# Reading an antibody interface on a *Nitrincola* STAS domain

The antibody covers a mostly helical surface of a STAS domain-containing protein from *Nitrincola*, where hydrophobic side chains mingle with charged ones. All complexes described here are computer models, and every binding outcome is a prediction drawn from them.

Target sequence: MSKAEAGIQVIPVAGDLLFSTVVEKRAALLSQIKQFQGPCQLDFSAVGRVDSSALSLWFCCERLALAKGIELTAINTPEDLLAIARLVGVEENLH

Starting antibody Fv: VH: EVQLVESGGGLVQPGGSLRLSCAASEFTFSSFSMSWVRQAPGKGLEWVSVINTSGRTFYADSVKGRFTISRDNSKNTLYLQMNSLRAEDTGVYYCARDFHGVLNYWGQGTLVTVSS VL: DIQMTQSPSSLSASVGDRVTITCQASQDIWDDLNWYQQKPGKAPKLLIFDVDELQTGVPSRFSASGSGTDFTFTISSLQPEDIATYYCHQSYSLPTTFGQGTRLEIK

Modelled complex:
Amino acid sequence: MSKAEAGIQVIPVAGDLLFSTVVEKRAALLSQIKQFQGPCQLDFSAVGRVDSSALSLWFCCERLALAKGIELTAINTPEDLLAIARLVGVEENLH
Amino acid sequence: EVQLVESGGGLVQPGGSLRLSCAASEFTFSSFSMSWVRQAPGKGLEWVSVINTSGRTFYADSVKGRFTISRDNSKNTLYLQMNSLRAEDTGVYYCARDFHGVLNYWGQGTLVTVSS
Amino acid sequence: DIQMTQSPSSLSASVGDRVTITCQASQDIWDDLNWYQQKPGKAPKLLIFDVDELQTGVPSRFSASGSGTDFTFTISSLQPEDIATYYCHQSYSLPTTFGQGTRLEIK
């Protein structure tokens, strides 16, 4: 059950999450998290290809959320991103 | 507020051993990586070791094979076992809460002096 | 290992001055650059993470910028309580490393 039904803000993440694309997506995503101030979910359902930079992007969002006291979760996480997270021992953070 | 309290420092001769502890409270200890960082007197900061939430450990080259980081999540406690101590290991040892590489809270530190 | 070089190693400034400290990484560290404050006799305290994000409770006179290898930390209007040593820190790769520190004093 997603937290969207409890008044949680759902932020869509779309497109490829690769070294070539995440820089611009980082700025936009962090701005959206700051703007909402409350519990957030990142919805990865529209994400295409991923590489290890996708995990770095997620960590950046998690650090911001922690600093601002915002609960942040991931939904619809791509299997390729879960596999990358598994290799470094952080898969549970992406469910 | 997050609290980290180090203990176990002291005076020890070269070749000796010490075990440092860091008692954590006011956060979910098992959800964070934990790091040790040291500071020689009058010097800068040197990262020593990290243990992540899955129990994987990593060490600075200067301490590999001599130091062992560990954690007991049931006791909210981080440890550093220091063996084969050398004079260059002298310094204040801080534990820090580590969130994806960022050390967002630090303890007060415990002094380790390695001297004949 | 990634070397972090801070400039200057020390400085004195007056209350109200704008203070700038620079940090250079020996290789591209992306945005994985953090700043810590260590007041005399105290533990380090995180001020800024991921280049320019202020940690909770840090006054807005602290700011930072940069990317890649070149980073800048700024205190817009120096206050007496800002006497400290400031460290940059790369969290890009292990071993994570700190700059040598910049000791800031008030004239």
């Amino acid at each position: 059950m997603s937290k969207a039904e409890a008044g949680i803000q759902v932020i869509p993440v779309a497109g490829d999450l690769l070294f070539s694309t995440v820089v611009e997506k980082r700025a936009a995503l962090l701005s959206q998290i700051k703007q909402f101030q409350g519990p957030c979910q990142l919805d990865f359902s529209a994400v295409g290809r991923v590489d290890s930079s996708a995990l770095s992007l997620w960590f950046c969002c998690e650090r911001l959320a922690l600093a601002k006291g915002i609960e942040l979760t991931a939904i619809n996480t791509p299997e390729d991103l879960l596999a990358i997270a598994r290799l470094v021992g952080v898969e549970e953070n992406l469910h | 507020e997050v609290q980290l309290v180090e203990s176990g420092g002291g005076l020890v001769q070269p070749g000796g051993s010490l075990r440092l502890s860091c008692a954590a409270s006011e956060f979910t200890f098992s959800s964070f990586s934990m790091s040790w960082v040291r500071q020689a007197p009058g010097k800068g900061l040197e990262w020593v070791s990290v243990i992540n939430t899955s129990g994987r450990t990593f060490y600075a080259d200067s301490v590999k094979g001599r130091f062992t980081i560990s954690r007991d999540n049931s006791k909210n406690t981080l440890y550093l076992q220091m063996n084969s101590l050398r004079a260059e290991d002298t310094g204040v040892y801080y534990c820090a809460r580590d969130f994806h590489g960022v050390l967002n809270y630090w303890g007060q530190g415990t002094l380790v002096t390695v001297s004949s | 290992d990634i070397q972090m070089t801070q400039s200057p190693s020390s400085l004195s400034a007056s209350v109200g001055d704008r203070v700038t400290i620079t940090c250079q990484a020996s290789q591209d560290i992306w945005d994985d650059l953090n700043w810590y404050q260590q007041k005399p006799g105290k533990a380090p305290k995180l001020l800024i993470f991921d280049v320019d994000e202020l940690q909770t409770g840090v006054p807005s006179r602290f700011s930072a910028s940069g990317s890649g290898t070149d980073f800048t930390f700024t205190i817009s209007s120096l206050q007496p309580e800002d006497i400290a040593t400031y460290y940059c820190h790369q969290s890009y790769s292990l071993p994570t490393t700190f700059g040598q520190g910049t000791r800031l004093e008030i004239k």

Numbering runs sequentially along each chain. Antibody residues are marked heavy-chain or light-chain, and all others belong to the target. Each variant is compared with its parent, the best design up to that point.

## Heavy-chain S54T and R97N, light-chain D50N

Q: Heavy-chain S54 (CDR-H2) grazes G89, heavy-chain R97 (CDR-H3) grazes L66, and light-chain D50 (CDR-L2) packs against R63 and forms a salt bridge with it. What is predicted for binding when they become threonine, asparagine and asparagine?

A: Decline, and a large one. The variant yields no reliable model of the complex. Losing the charge that pairs with R63 is a plausible cause, but the three mutations cannot be separated. The starting design remains the parent.

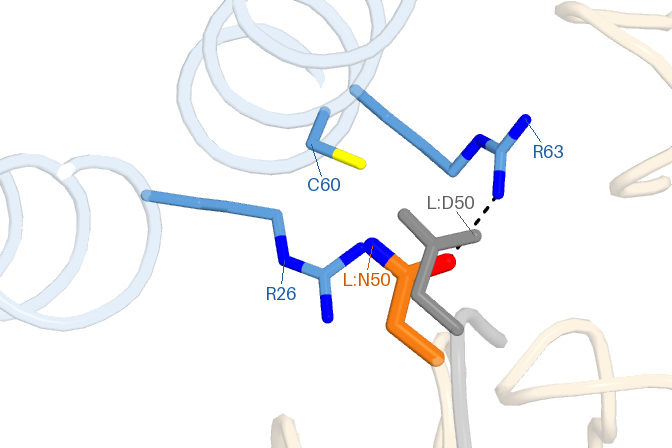
Light-chain D50N near R26, C60 and R63, with the old side chain in gray, the new one in orange and target residues in blue. Throughout, dashed lines are the polar contacts of just the one model drawn; the text goes by what most predictions agree on, which may be fewer bonds.

## Heavy-chain S33G

Q: Heavy-chain S33, in CDR-H1, has no lasting contact with the target. Does S33G make the modeled antibody stickier?

A: Yes, it is predicted to be stickier. The glycine makes no steady contact either, and heavy-chain H100 stops packing against R63, so the contacts do not explain the gain. Removing the side chain may let nearby loops settle differently. S33G is carried forward.

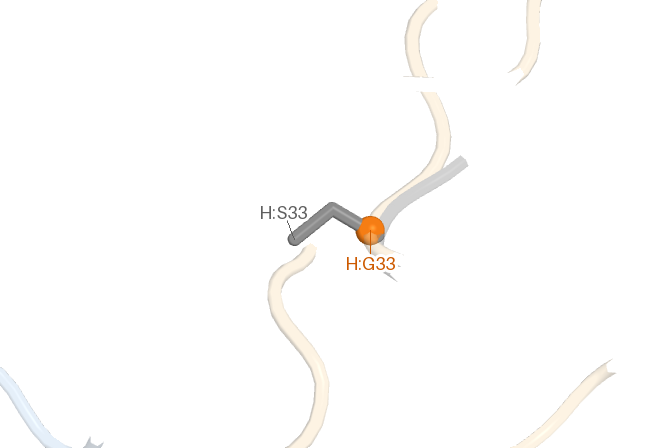
Heavy-chain S33G, with no target residue close enough to draw.

## Heavy-chain R56K

Q: Heavy-chain R56, in CDR-H2, hydrogen-bonds to the backbone of L87 and rests against V88. Is R56K good or bad news for binding?

A: The prediction is neutral news. Lysine keeps both interactions and also touches G89. Either long, positive side chain seems able to donate the hydrogen bond. The parent keeps its arginine.

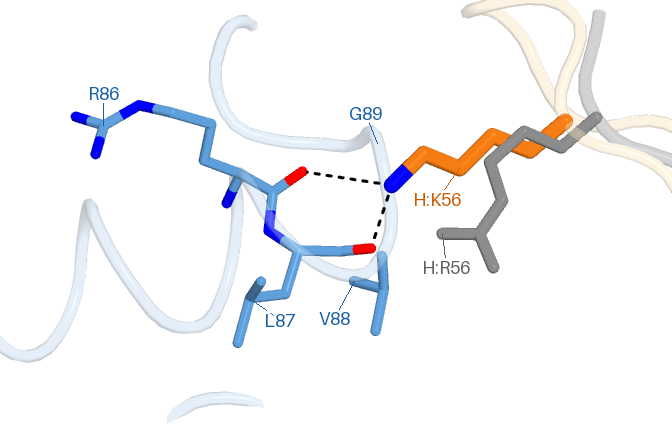
Heavy-chain R56K beside R86, L87, V88 and G89.

## Light-chain E53I

Q: Light-chain E53, in CDR-L2, forms a salt bridge with K34. How is E53I expected to bind relative to the parent?

A: Binding is likely impaired. Isoleucine packs against L64 but cannot pair with K34, and light-chain D50 loses its packing against R63. The new hydrophobic contact apparently does not repay these losses, and the glutamate stays.

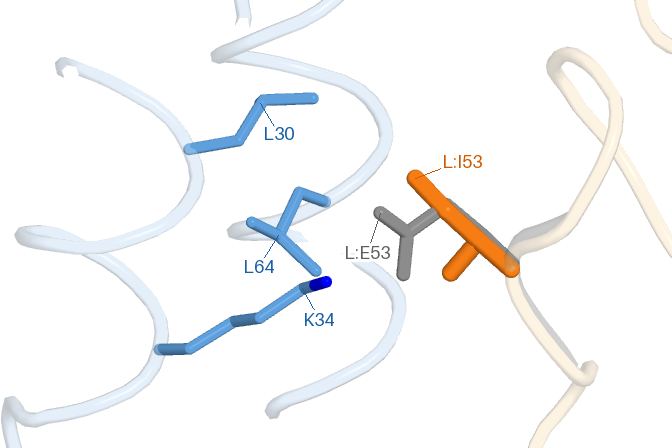
Light-chain E53I with L30, K34 and L64.

## Heavy-chain S54I

Q: In the current parent, heavy-chain S54 sits against G89, a loop residue. What is the expected effect of S54I?

A: Essentially no effect on binding is expected. Isoleucine also rests on G89, while nearby heavy-chain N52 loses its hydrogen bond to the V88 backbone. A glycine probably offers little for a larger hydrophobic group to grip. The serine stays.

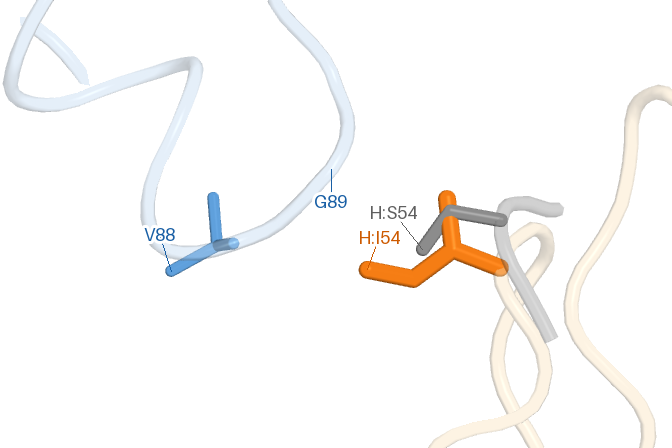
Heavy-chain S54I next to V88 and G89.

## Light-chain D31W

Q: Light-chain D31, in CDR-L1, lies against R26 and forms a salt bridge with it. Would D31W be worth keeping?

A: Yes, predicted binding improves greatly. Tryptophan gives up the salt bridge but still packs against R26, and it reaches V22, V23, S56 and C60 as well. Covering this largely nonpolar patch with a broad ring is probably worth more than the charge pair. D31W joins S33G in the parent.

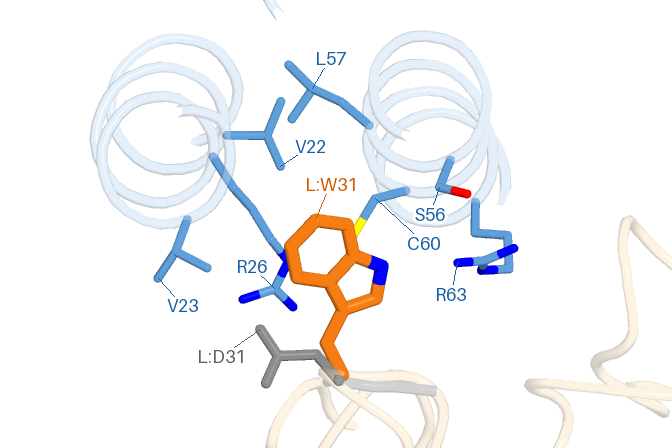
Light-chain D31W among V22, V23, R26, S56, L57, C60 and R63.

## Heavy-chain G33D, light-chain W30F and W31D

Q: Heavy-chain G33 has no steady target contact. Light-chain W30 (CDR-L1) packs against F19, V22 and V23, and light-chain W31 covers the patch around R26. Which word describes predicted binding with G33D, W30F and W31D together?

A: Decline, by a wide margin. Heavy-chain D33 finds no lasting partner, and light-chain F30 retains only F19. Light-chain D31 recovers the R26 salt bridge but abandons the rest of the patch. Reversing the previous gain probably explains much of the drop, though the other mutations may contribute. None is kept.

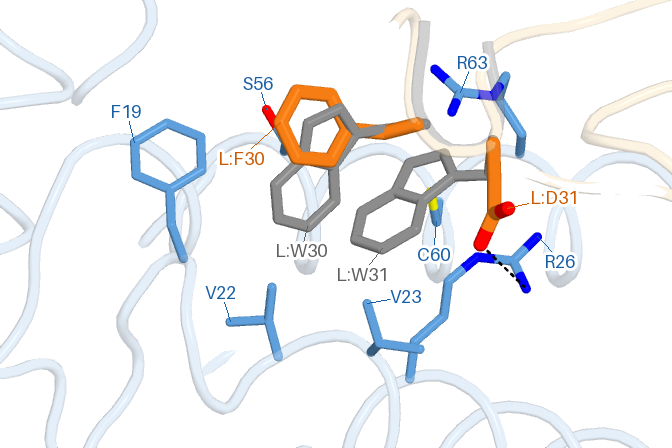
Light-chain W31D and W30F facing F19, V22, V23, R26, S56, C60 and R63.

## Heavy-chain R56K with light-chain W31 present

Q: Heavy-chain R56 still hydrogen-bonds to the L87 backbone. Does R56K make this newer parent stickier?

A: No, it is predicted to be about equally sticky. Lysine preserves the hydrogen bond, while light-chain W30 trades contact with V23 for S53. The two basic residues again look interchangeable, and arginine stays.

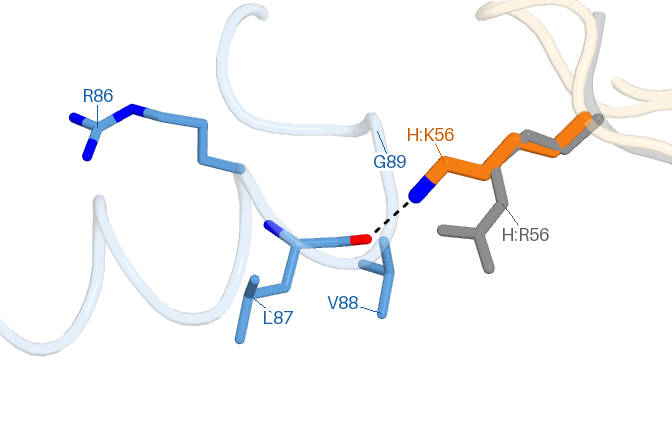
Heavy-chain R56K alongside target residues R86 through G89.

## Heavy-chain H100Y, light-chain W30F and E53Y

Q: Heavy-chain H100 (CDR-H3) packs against F59 and E62, hydrogen-bonds to E62 and makes a backbone hydrogen bond with R63. Light-chain W30 touches F19, V22 and V23, and light-chain E53 pairs with K34. What news do H100Y, W30F and E53Y bring?

A: Bad news: predicted binding suffers badly. Yet heavy-chain Y100 keeps the histidine's contacts, adding V90 and a hydrogen bond to N93. Light-chain F30 keeps its predecessor's partners, and light-chain W31 gains L57. Light-chain Y53 packs against L30, K34 and L64 without a salt bridge.

That missing charge pair echoes E53I, but no one mutation can be blamed, and the contacts do not explain so large a drop. The parent is unchanged.

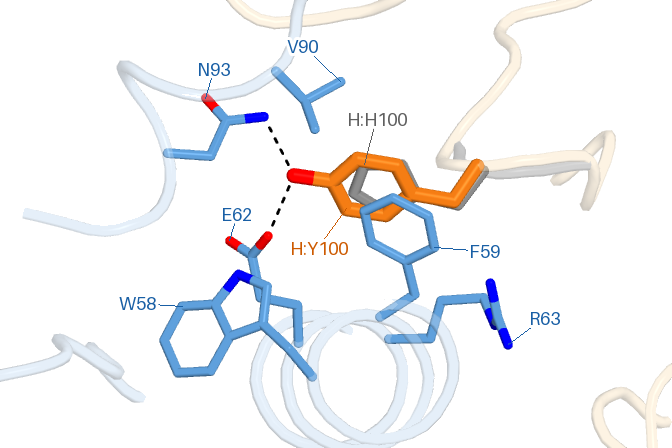
Heavy-chain H100Y amid W58, F59, E62, R63, V90 and N93.

## Light-chain F49Y

Q: Light-chain F49, a framework residue, packs against R63, L64 and A67. What is the expected outcome of F49Y relative to the parent?

A: Binding is likely to be severely impaired. Tyrosine still touches R63 and A67 but loses L64. Its hydroxyl may fit poorly in this snug, largely nonpolar spot and displace the ring. Phenylalanine stays.

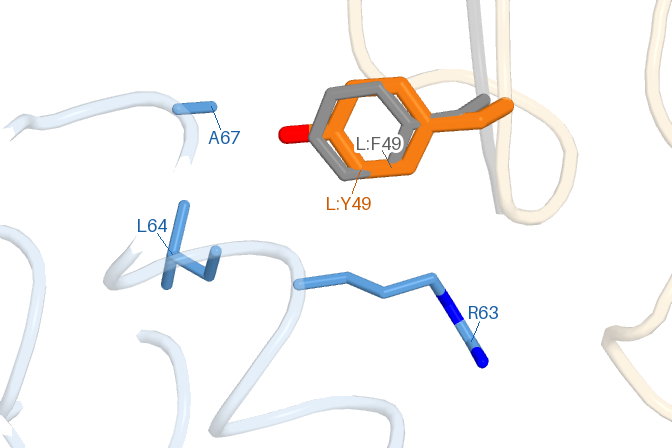
Light-chain F49Y against R63, L64 and A67.

## Light-chain D50Y

Q: Light-chain D50 packs against R63, forms a salt bridge with it and makes a backbone hydrogen bond with R26. What effect is expected from D50Y?

A: It is expected to diminish binding sharply. No dependable pose emerges, so new contacts cannot be described. Tyrosine removes the negative charge and adds bulk, either of which could upset the fit around R63. It is not adopted.

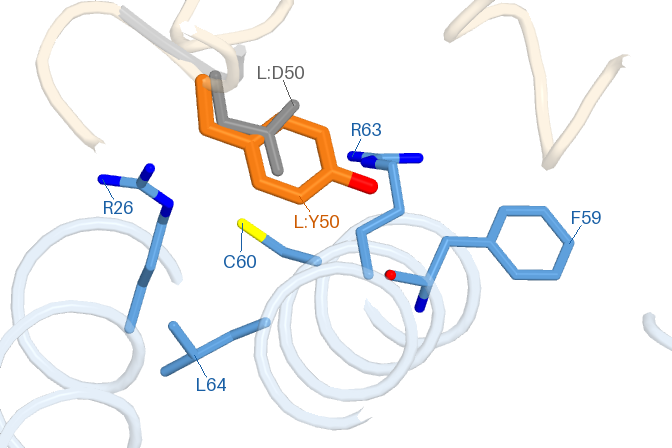
Light-chain D50Y, laid onto the parent's pose, near R26, F59, C60, R63 and L64.

## Light-chain D50H

Q: Light-chain D50 has the same ties to R63 and R26. Would D50H be worth keeping?

A: No, predicted binding declines steeply. Histidine packs against C60 and R63 and hydrogen-bonds to R63, but the salt bridge and the bond with R26 are gone. Light-chain W31 also loses V22. Every variant lacking this aspartate fares poorly, which suggests that its charge matters and a hydrogen bond is no substitute.

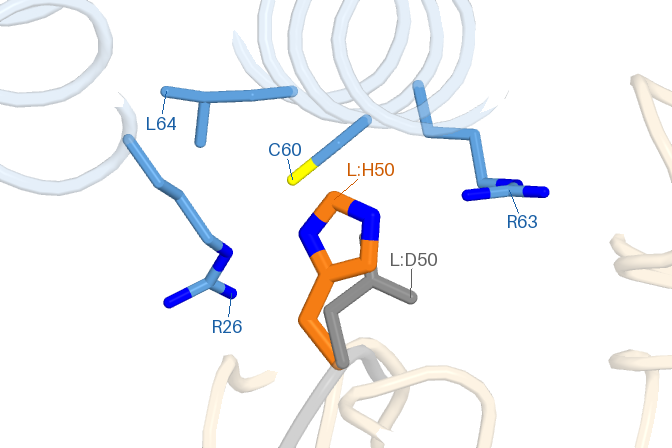
Light-chain D50H with R26, C60, R63 and L64.

## Heavy-chain F32W

Q: Heavy-chain F32, in CDR-H1, rests on L66. What is the predicted consequence of F32W?

A: Decline. Tryptophan still touches only L66, but contacts shift elsewhere. Heavy-chain H100 loses its packing and hydrogen bond with E62 and bonds to N93 instead. Heavy-chain F99 gains a backbone hydrogen bond with R63, and light-chain W30 exchanges V23 for S53. The larger ring may nudge CDR-H3 away from E62. Phenylalanine stays.

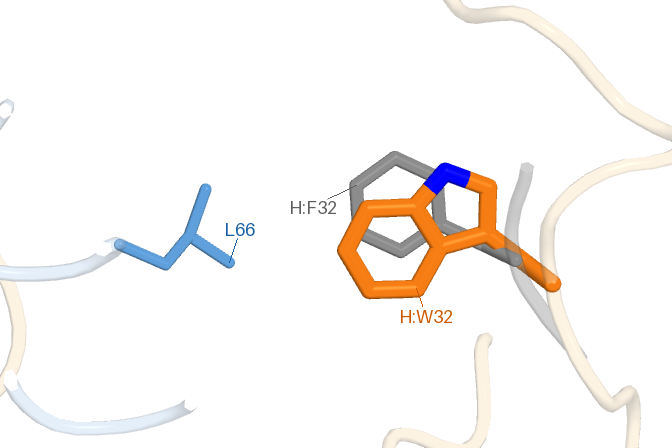
Heavy-chain F32W beside L66.

## Heavy-chain F32Y, light-chain W30M and D32M

Q: Heavy-chain F32 rests on L66, light-chain W30 touches F19, V22 and V23, and light-chain D32 (CDR-L1) forms a salt bridge with R63. Do F32Y, W30M and D32M make the antibody stickier?

A: No, the models rate it about equally sticky. Heavy-chain Y32 only brushes L66, light-chain M30 keeps F19 and V23, and light-chain M32 trades the salt bridge for packing against S56.

Elsewhere, heavy-chain S54 gains a hydrogen bond to the G89 backbone. Light-chain W31 reaches L57 and light-chain E53 reaches L64, while light-chain D50 packs less against R63. Gains and losses may cancel, but the salt bridge from light-chain D32 appears dispensable. The parent stands.

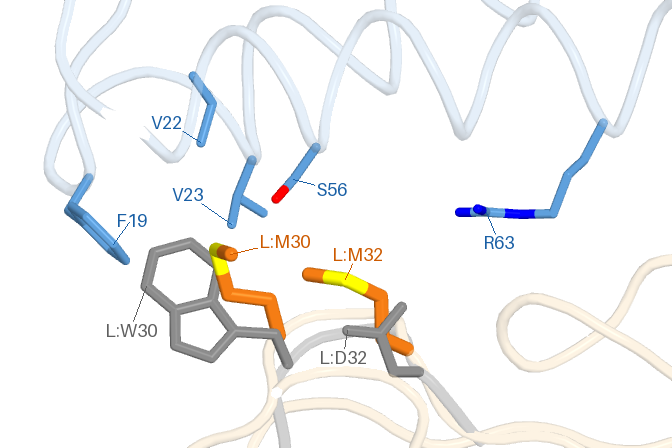
Light-chain W30M and D32M near F19, V22, V23, S56 and R63.

## Heavy-chain F99L

Q: Heavy-chain F99, in CDR-H3, packs against E62, R63 and L66. Is F99L good or bad news?

A: It is neutral news for predicted binding. Leucine loses E62, keeps R63 and L66, and adds a backbone hydrogen bond with R63. Heavy-chain H100 stops packing against E62 and gains a hydrogen bond to N93. An aromatic ring seems unnecessary here, but the mutation is not carried forward.

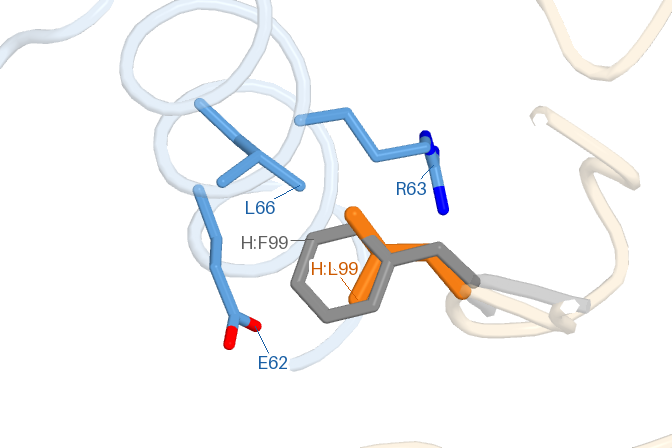
Heavy-chain F99L facing E62, R63 and L66.

## Heavy-chain F99V, light-chain W30F and D32E

Q: Heavy-chain F99 touches E62, R63 and L66, light-chain W30 touches F19, V22 and V23, and light-chain D32 pairs with R63. How should F99V, W30F and D32E together compare with the parent?

A: Binding is likely improved. Heavy-chain V99 behaves like the leucine, packing against R63 and L66 and making a backbone hydrogen bond with R63. Light-chain F30 keeps F19 and V23, while light-chain E32 merely grazes S56 and R63. Heavy-chain S54 bonds to the G89 backbone, light-chain W31 gains L57, and heavy-chain H100 loses its packing against E62.

Smaller side chains may let the loops seat better, but similar shifts occur in neutral variants, so the cause is uncertain. No single mutation can take the credit, and all three are kept.

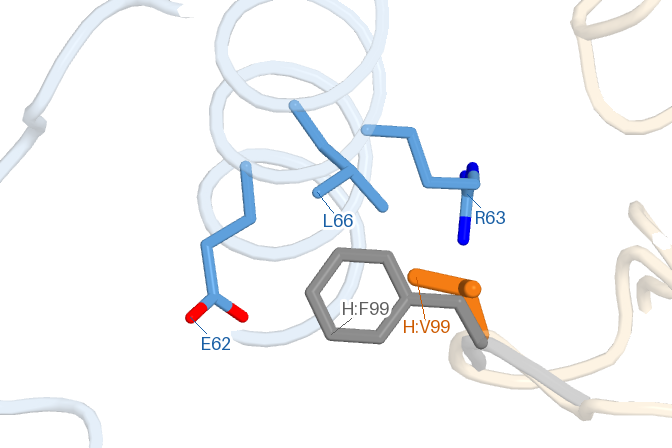
Heavy-chain F99V beside E62, R63 and L66.

## The resulting design

The best design carries heavy-chain S33G and F99V with light-chain W30F, D31W and D32E. It is predicted to bind far better than the starting antibody, and its interface is modeled with confidence.

Final sequence: VH: EVQLVESGGGLVQPGGSLRLSCAASEFTFSSFGMSWVRQAPGKGLEWVSVINTSGRTFYADSVKGRFTISRDNSKNTLYLQMNSLRAEDTGVYYCARDVHGVLNYWGQGTLVTVSS VL: DIQMTQSPSSLSASVGDRVTITCQASQDIFWELNWYQQKPGKAPKLLIFDVDELQTGVPSRFSASGSGTDFTFTISSLQPEDIATYYCHQSYSLPTTFGQGTRLEIK

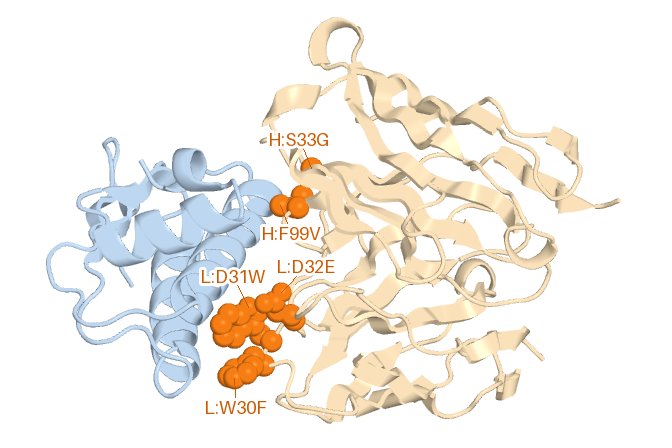
The final complex, with the target in pale blue, the antibody in pale orange and side chains that differ from the start as orange spheres.

## What this target wants from a binder

The predictions favor an interface centered on R63. Light-chain D50 supplies its salt bridge, while light-chain F49 and heavy-chain V99 and V102 pack around it. Heavy-chain H100 ties the same helix down through F59, E62 and R63. The models also favor a broad aromatic ring at light-chain position 31, covering V22, R26, S56, L57 and C60, and an acid at light-chain position 53 facing K34.

Other positions look more forgiving. Heavy-chain position 56 accepts arginine or lysine for the L87 backbone, and heavy-chain position 99 accepts aliphatic side chains as well as phenylalanine. Light-chain position 30 appears to tolerate several hydrophobic residues against F19 and V23. Glycine is favored over serine at heavy-chain position 33, although it makes no steady contact.

The predictions argue against replacing the acids at light-chain positions 50 and 53, adding a hydroxyl to light-chain F49, or enlarging heavy-chain F32 to tryptophan. They favor judging each salt bridge by its surroundings: the one to R26 is worth trading for broad packing, whereas those from light-chain D50 and E53 are best left in place.